A minibinder for an anti-sigma factor antagonist from Nostocales

A largely helical site that mixes leucines and aromatic rings with charged side chains and backbone polar groups poses a double problem: a partner must cover the oily surface without leaving polar atoms stranded. The target here, an anti-sigma factor antagonist from Nostocales, offers such a site to a 69-residue minibinder. The structures and the verdicts on binding drawn from them are all computed, not measured.

Target sequence: MTINTKTVAGVNIIEIADNNVDSRTVPDIQQEIFPLIESSNQLIIDLSQVSYMSSAGLRMLLSSYRKVTAKDGKIVVVGLSEQIKDTMSITGFLDFFECSENATTGLALFLEN

Starting binder: PAERIRDFLDRVLEILRPDDKELLELYIEFLREKIEEMDKHGDVRFSPGFTKEELKEALEIFEKILEAL

Folding the sequences together gives this model.
């Protein structure tokens, strides 16, 4: 299993269990995440275990966002390291995604409806 | 400067891969919404540090790329 998942208050929290999200690991991670997105429209993607994310990883996040918002859902990204935040900032993706510090603070964003 | 905008475009297109029309469309809509926010709220920032005018310039280039697909 490349992810851990649980549901809290109707929100599916998907923790990526791999330290590296890159062209080598994304195919396996994607195969596990995308079916869950098809069955749920309120998602937290938890990156707290991820130390490196390549362009392939960022593209996987964008594809996830597109799938969730096509269903009128909401996706929040939590647990970003400072290194990943810096990479996302350069491309504007840090502003693109709704981000929070951790799953607890991320859940609060769904209660604001 | 033009060099900063080119570097930004190159980095974004590496992630989007310009042959993926749907992701490019998604990013273009995001940029349009950001510009609209800047028009409505003068203290709104874009994390790369671009002015609204620089962001509009980048958007026009992305739109031309999309049109060529």
């Amino acid at each position: 299993m490349t992810i851990n998942t649980k549901t809290v208050a109707g929100v599916n929290i998907i923790e990526i269990a791999d330290n590296n999200v890159d062209s080598r690991t994304v195919p396996d991670i994607q195969q596990e995440i995308f079916p869950l997105i098809e069955s749920s429209n309120q998602l937290i993607i938890d990156l707290s275990q991820v130390s490196y994310m390549s362009s392939a990883g960022l593209r996987m996040l964008l594809s996830s966002y597109r799938k969730v918002t096509a269903k009128d859902g909401k996706i929040v990204v939590v647990g970003l390291s400072e290194q990943i935040k810096d990479t996302m900032s350069i491309t504007g993706f840090l502003d693109f995604f709704e981000c929070s510090e951790n799953a607890t603070t991320g859940l609060a964003l769904f209660l604001e409806n | 400067p033009a060099e900063r905008i080119r570097d930004f475009l190159d980095r974004v297109l590496e992630i989007l891969r310009p042959d993926d029309k749907e992701l490019l469309e998604l990013y273009i809509e995001f940029l349009r919404e950001k510009i609209e926010e800047m028009d409505k709220h003068g203290d709104v920032r874009f994390s790369p540090g671009f002015t609204k005018e620089e962001l509009k310039e980048a958007l026009e280039i992305f739109e031309k790329i999309l049109e060529a697909l």

The binder presents its first two helices and nearby loops. Each trial alters the parent sequence, the best design so far, and is judged against it. Residues cited up to position 48 are the binder's, and those from 55 onward are the target's.

The first trial is I15V+R17G. In the first helix, I15 rests on the target's S55, L58, T91 and F93, while loop residue R17 lies against the target's R59. Predicted binding is stronger, and both substitutions are carried forward. V15 keeps S55, L58 and F93, and G17 only grazes R59. Relief of repulsion between the arginines is a plausible cause, though neither substitution is tested alone.

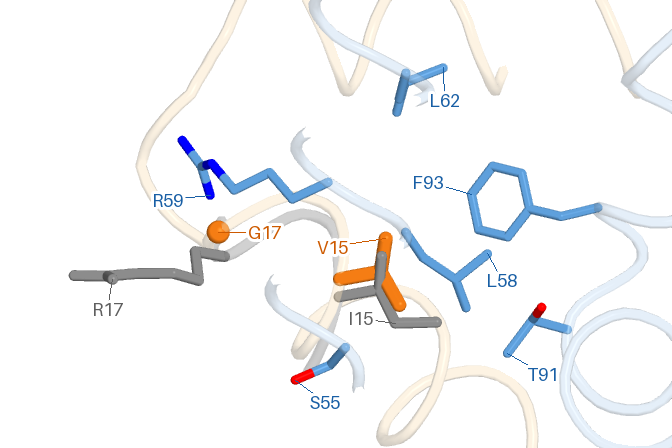
I15V+R17G near the target's S55, L58, R59 and F93, with old side chains gray, new ones orange and target residues blue. These views use one predicted model apiece and draw its polar contacts as dashes; the description keeps to bonds found in a majority of the models.

Next comes L26R+F46W. L26, in the second helix, touches the target's L62, Y65 and F96, and loop residue F46 covers G92. The variant is a poorer predicted binder. R26 hydrogen-bonds to Y65 but leaves L62, W46 still covers G92, and the binder's E22 loses its salt bridge to R66. A charge may suit this nonpolar patch badly, or tryptophan may be too bulky.

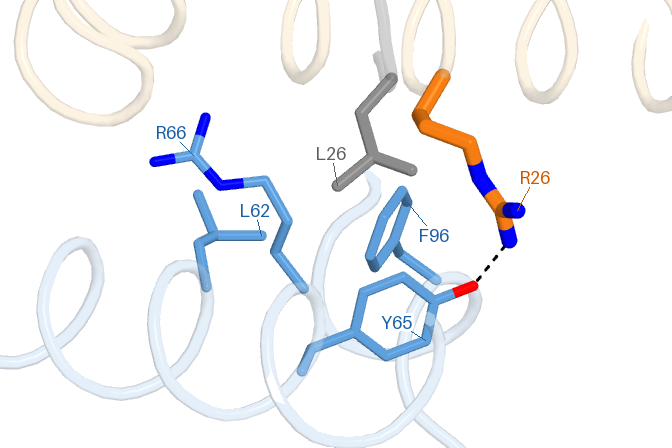
L26R beside the target's L62, Y65, R66 and F96.

In F8N+Y27L, two aromatic residues are replaced. F8 leans on the target's T91, while Y27 hydrogen-bonds to the T91 backbone and meets F93. The pair is predicted to be very harmful, and no reliable binding arrangement emerges. Leucine cannot make that hydrogen bond and asparagine offers little nonpolar surface, so either loss could matter.

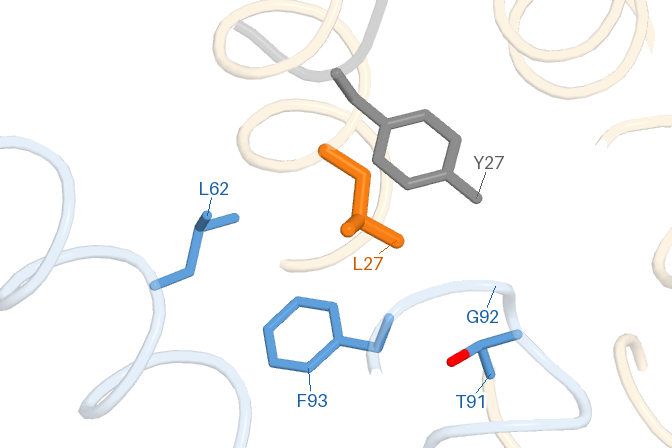
Y27L near the target's L62, T91, G92 and F93.

E22H+R45N alters two charged positions: E22 forms a salt bridge with the target's R66, and R45 just brushes D95. The change is predicted to be harmless but brings no gain, so the parent sequence stays. H22 touches R66 without the bridge, and N45 remains marginal. This ion pair appears dispensable, perhaps because water competes for it.

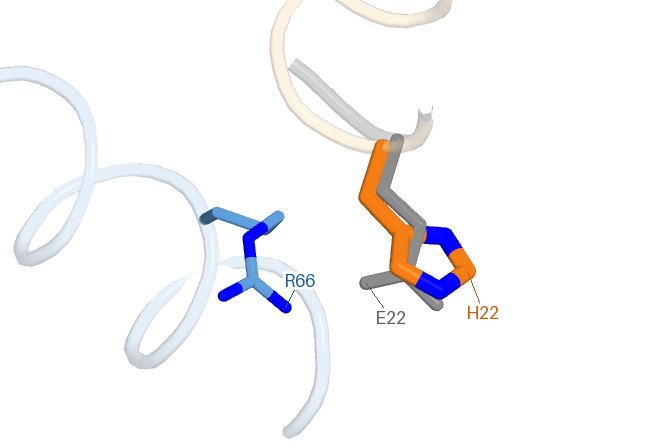
E22H beside the target's R66.

V15A shortens a side chain that contacts the target's S55, L58, R59 and F93. Predicted binding is weaker. A15 reaches only L58 and F93, suggesting that a methyl group underfills a space that valine occupies well.

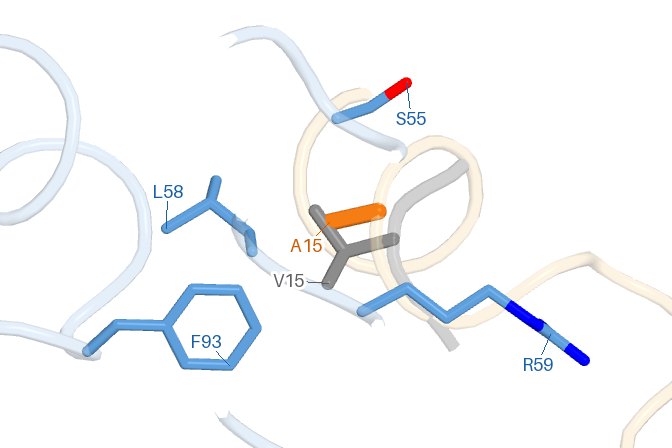
V15A among the target's S55, L58, R59 and F93.

L26M+F46W returns to the leucine on the target's L62, Y65 and F96 and the phenylalanine over G92. The combination is predicted to be harmful. M26 retains those partners and adds R66, and W46 stays on G92, so the contacts do not explain the decline. Tryptophan, shared with the earlier pair, is a suspect but is never isolated.

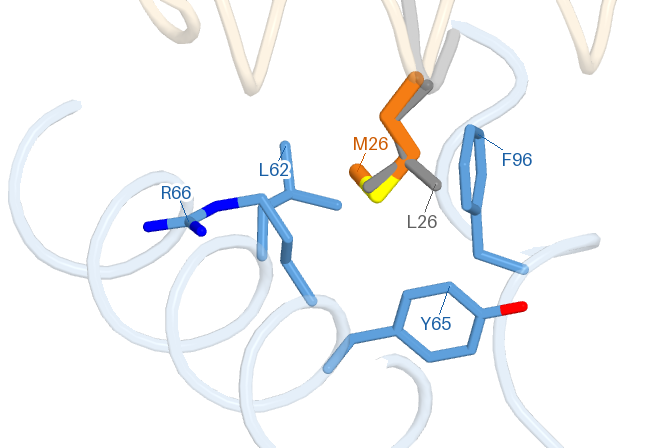
L26M with the target's L62, Y65, R66 and F96.

In L16H+F46S, the residues replaced are L16, whose backbone hydrogen-bonds to the target's R59, and F46, which lies on G92. The result is a much poorer predicted binder, with no dependable placement on the target. Histidine keeps the same backbone, so lost nonpolar packing, at the interface or within the binder, seems the likelier cause.

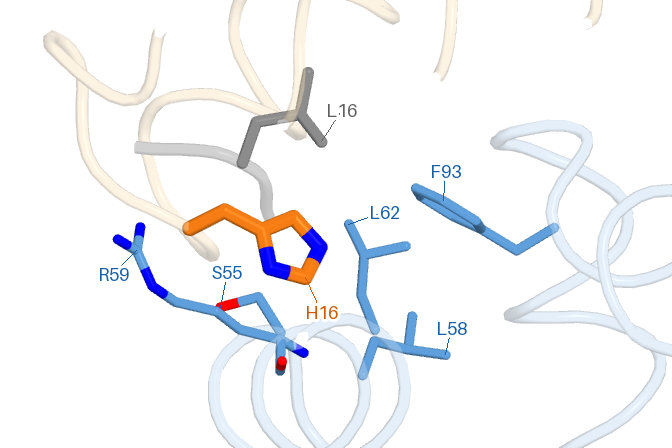
L16H, with the variant laid onto the earlier design's pose, near the target's S55, L58, R59 and F93.

F30M replaces a ring in the second helix that sits against the target's D95 and F96. Predicted binding is far weaker. M30 touches L62, Y65 and F96 instead, the binder's L26 loses F96, and its S47 loses a hydrogen bond to the S89 backbone. Being nonpolar is apparently insufficient here, and the flat, rigid ring may organize neighboring contacts.

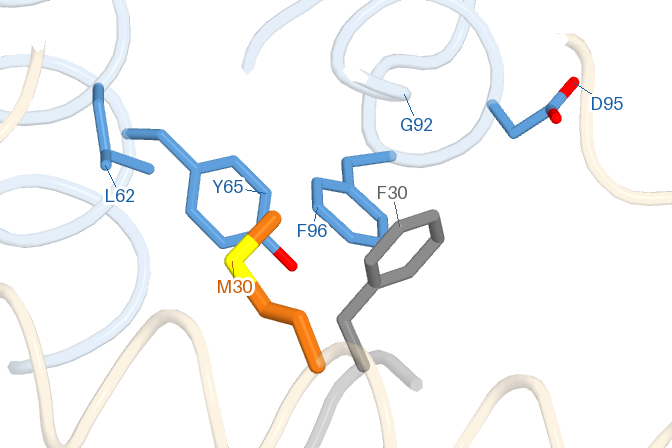
F30M among the target's L62, Y65, G92, D95 and F96.

The following trial, V12T+F46A, changes the valine on the target's T91 and the ring over G92. Together the substitutions are predicted to be severely harmful, and the model finds no convincing complex. Threonine adds a hydroxyl to a nonpolar contact, and alanine probably uncovers the glycine, but their effects cannot be separated.

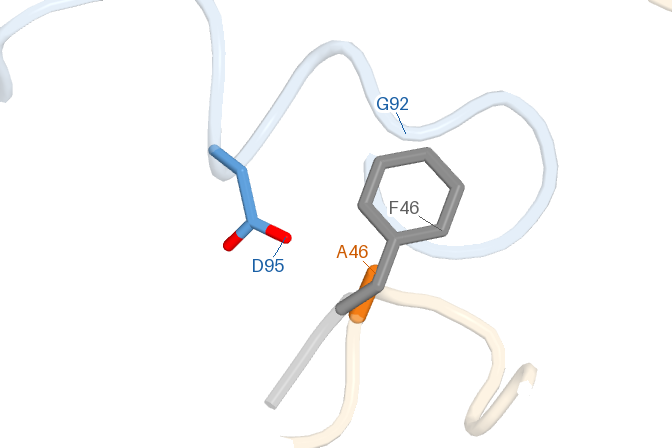
F46A, with the variant laid onto the earlier design's pose, beside the target's G92 and D95.

G17N adds a side chain to the loop glycine that skims the target's R59. This makes a far poorer predicted binder. The binder shifts: N17 barely reaches S55, F8 leaves T91, and E14 and V15 leave S55. Glycine's flexibility or small size may let this turn seat the first helix.

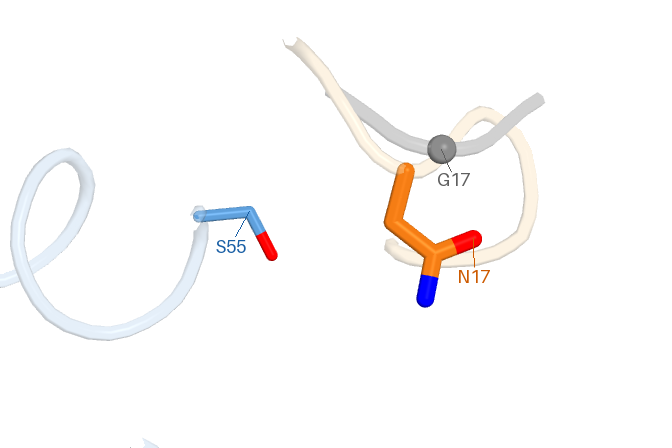
G17N near the target's S55, with the old binder laid onto the new pose.

With F30K+P48A, the trial alters the ring on the target's D95 and F96 and a loop proline touching I90 and G92. Predicted binding weakens. K30 hydrogen-bonds to Y65 and keeps F96 but loses D95, while A48 makes a backbone hydrogen bond with S89. Given the methionine result, the missing ring is the likelier culprit.

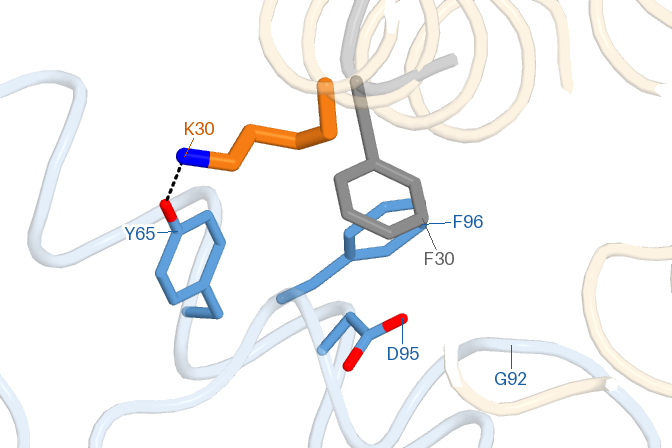
F30K near the target's Y65, G92, D95 and F96.

E14V+F30S replaces E14, which rests on the target's S55, and again the ring on D95 and F96. The pair is predicted to be harmful. V14 makes no lasting contact, S30 retains only F96, and the binder's V15 and L26 lose S55 and F96 respectively. Thinner packing at both places may contribute.

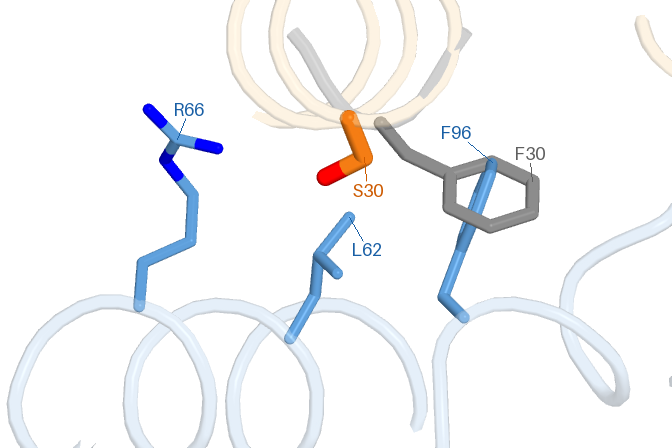
F30S near the target's L62, R66 and F96, with the old binder laid onto the new pose.

L23A trims a second-helix leucine that meets the target's R59, L62 and R66. The substitution is predicted to be helpful and enters the parent sequence. A23 scarcely reaches L62 and R66, but the binder's E14 gains a hydrogen bond to S55, and L26 trades L62 for R66. Leucine may have crowded the arginines, with alanine letting the helices settle.

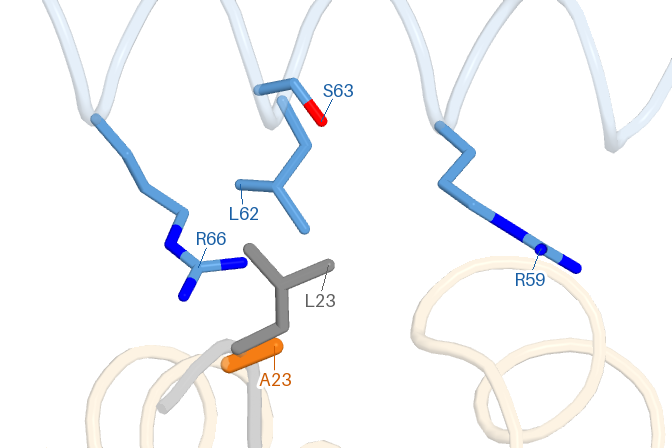
L23A facing the target's R59, L62, S63 and R66.

G42S+P48A changes two loop residues: G42 has no stable target contact, and P48 now touches only G92. The variant is a better predicted binder, and both substitutions are kept. S42 stays clear of the target, while A48 touches I90 and forms a backbone hydrogen bond with S89. The binder's S47 gives up one bond to S89, and its K34 gains a salt bridge to D95. Alanine has the backbone NH that proline lacks, a possible reason, although S42 could help by shaping the loop.

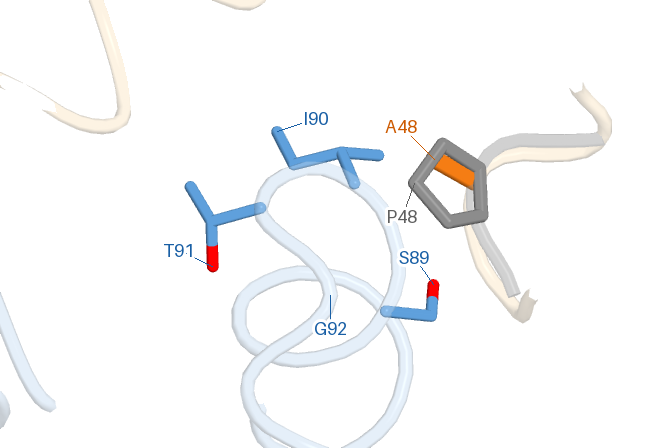
P48A beside the target's S89, I90, T91 and G92.

F30Y adds a hydroxyl to the ring that now contacts the target's G92, D95 and F96. Predicted binding is weaker. Y30 hydrogen-bonds to the G92 backbone but loses D95, and the salt bridge from the binder's K34 disappears. The new bond seemingly fails to repay that disturbance.

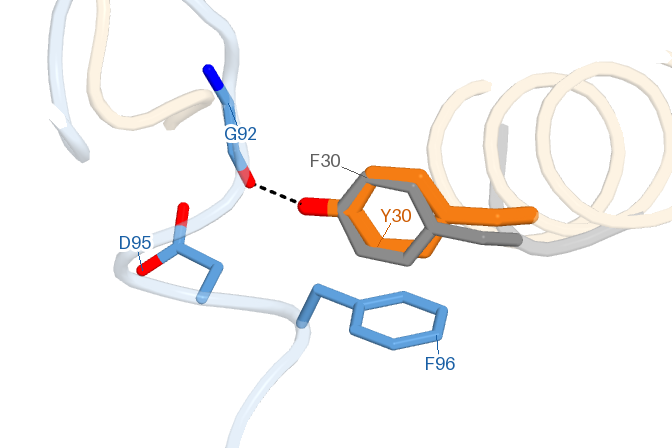
F30Y with the target's G92, D95 and F96.

V12S+F30N places small polar groups at the valine on the target's T91 and the ring on G92, D95 and F96. Predicted binding is much weaker, and no trustworthy pose remains. Two nonpolar contacts are probably lost at once, though their shares are unknown.

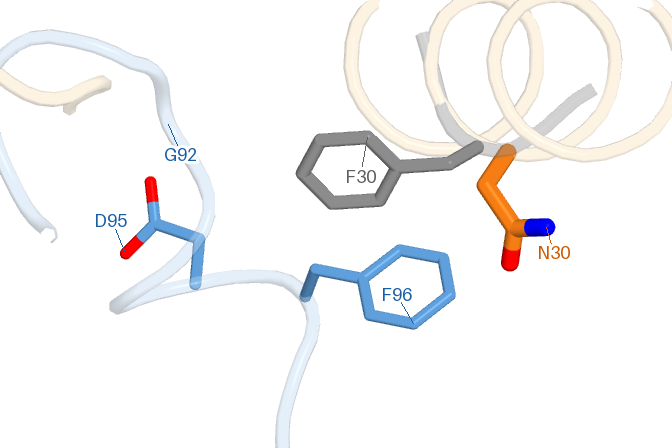
F30N, with the variant laid onto the earlier design's pose, near the target's G92, D95 and F96.

The best design is I15V+R17G+L23A+G42S+P48A, a far better predicted binder than the start, with a confidently modelled interface.

Final binder: PAERIRDFLDRVLEVLGPDDKEALELYIEFLREKIEEMDKHSDVRFSAGFTKEELKEALEIFEKILEAL

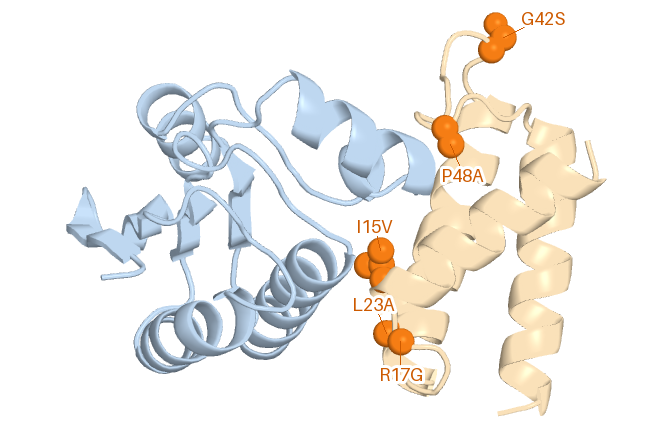
The whole final complex, with the target pale blue, the binder pale orange and side chains that differ from the start as orange spheres.

For this target, the predictions favor fitted nonpolar side chains. The clearest cases are phenylalanine at binder position 30, against the target's G92, D95 and F96, and valine rather than alanine at 15, against L58 and F93. The binder's F8 and V12 on T91, L16, L26 on Y65 and F96, Y27 on F93 and the T91 backbone, and F46 over G92 also seem worth keeping, although they are changed only in pairs.

Near the target's R59 and R66, the predictions favor small residues: glycine at binder position 17 and alanine at 23. Polar links complete the modelled interface, from the binder's E14 to S55, K34 and S47 to D95, and A48 to the S89 backbone, while the E22 salt bridge looks optional. They argue against a positive charge beside the target's R59, polar residues in the nonpolar contacts, and giving up close packing for an extra hydrogen bond.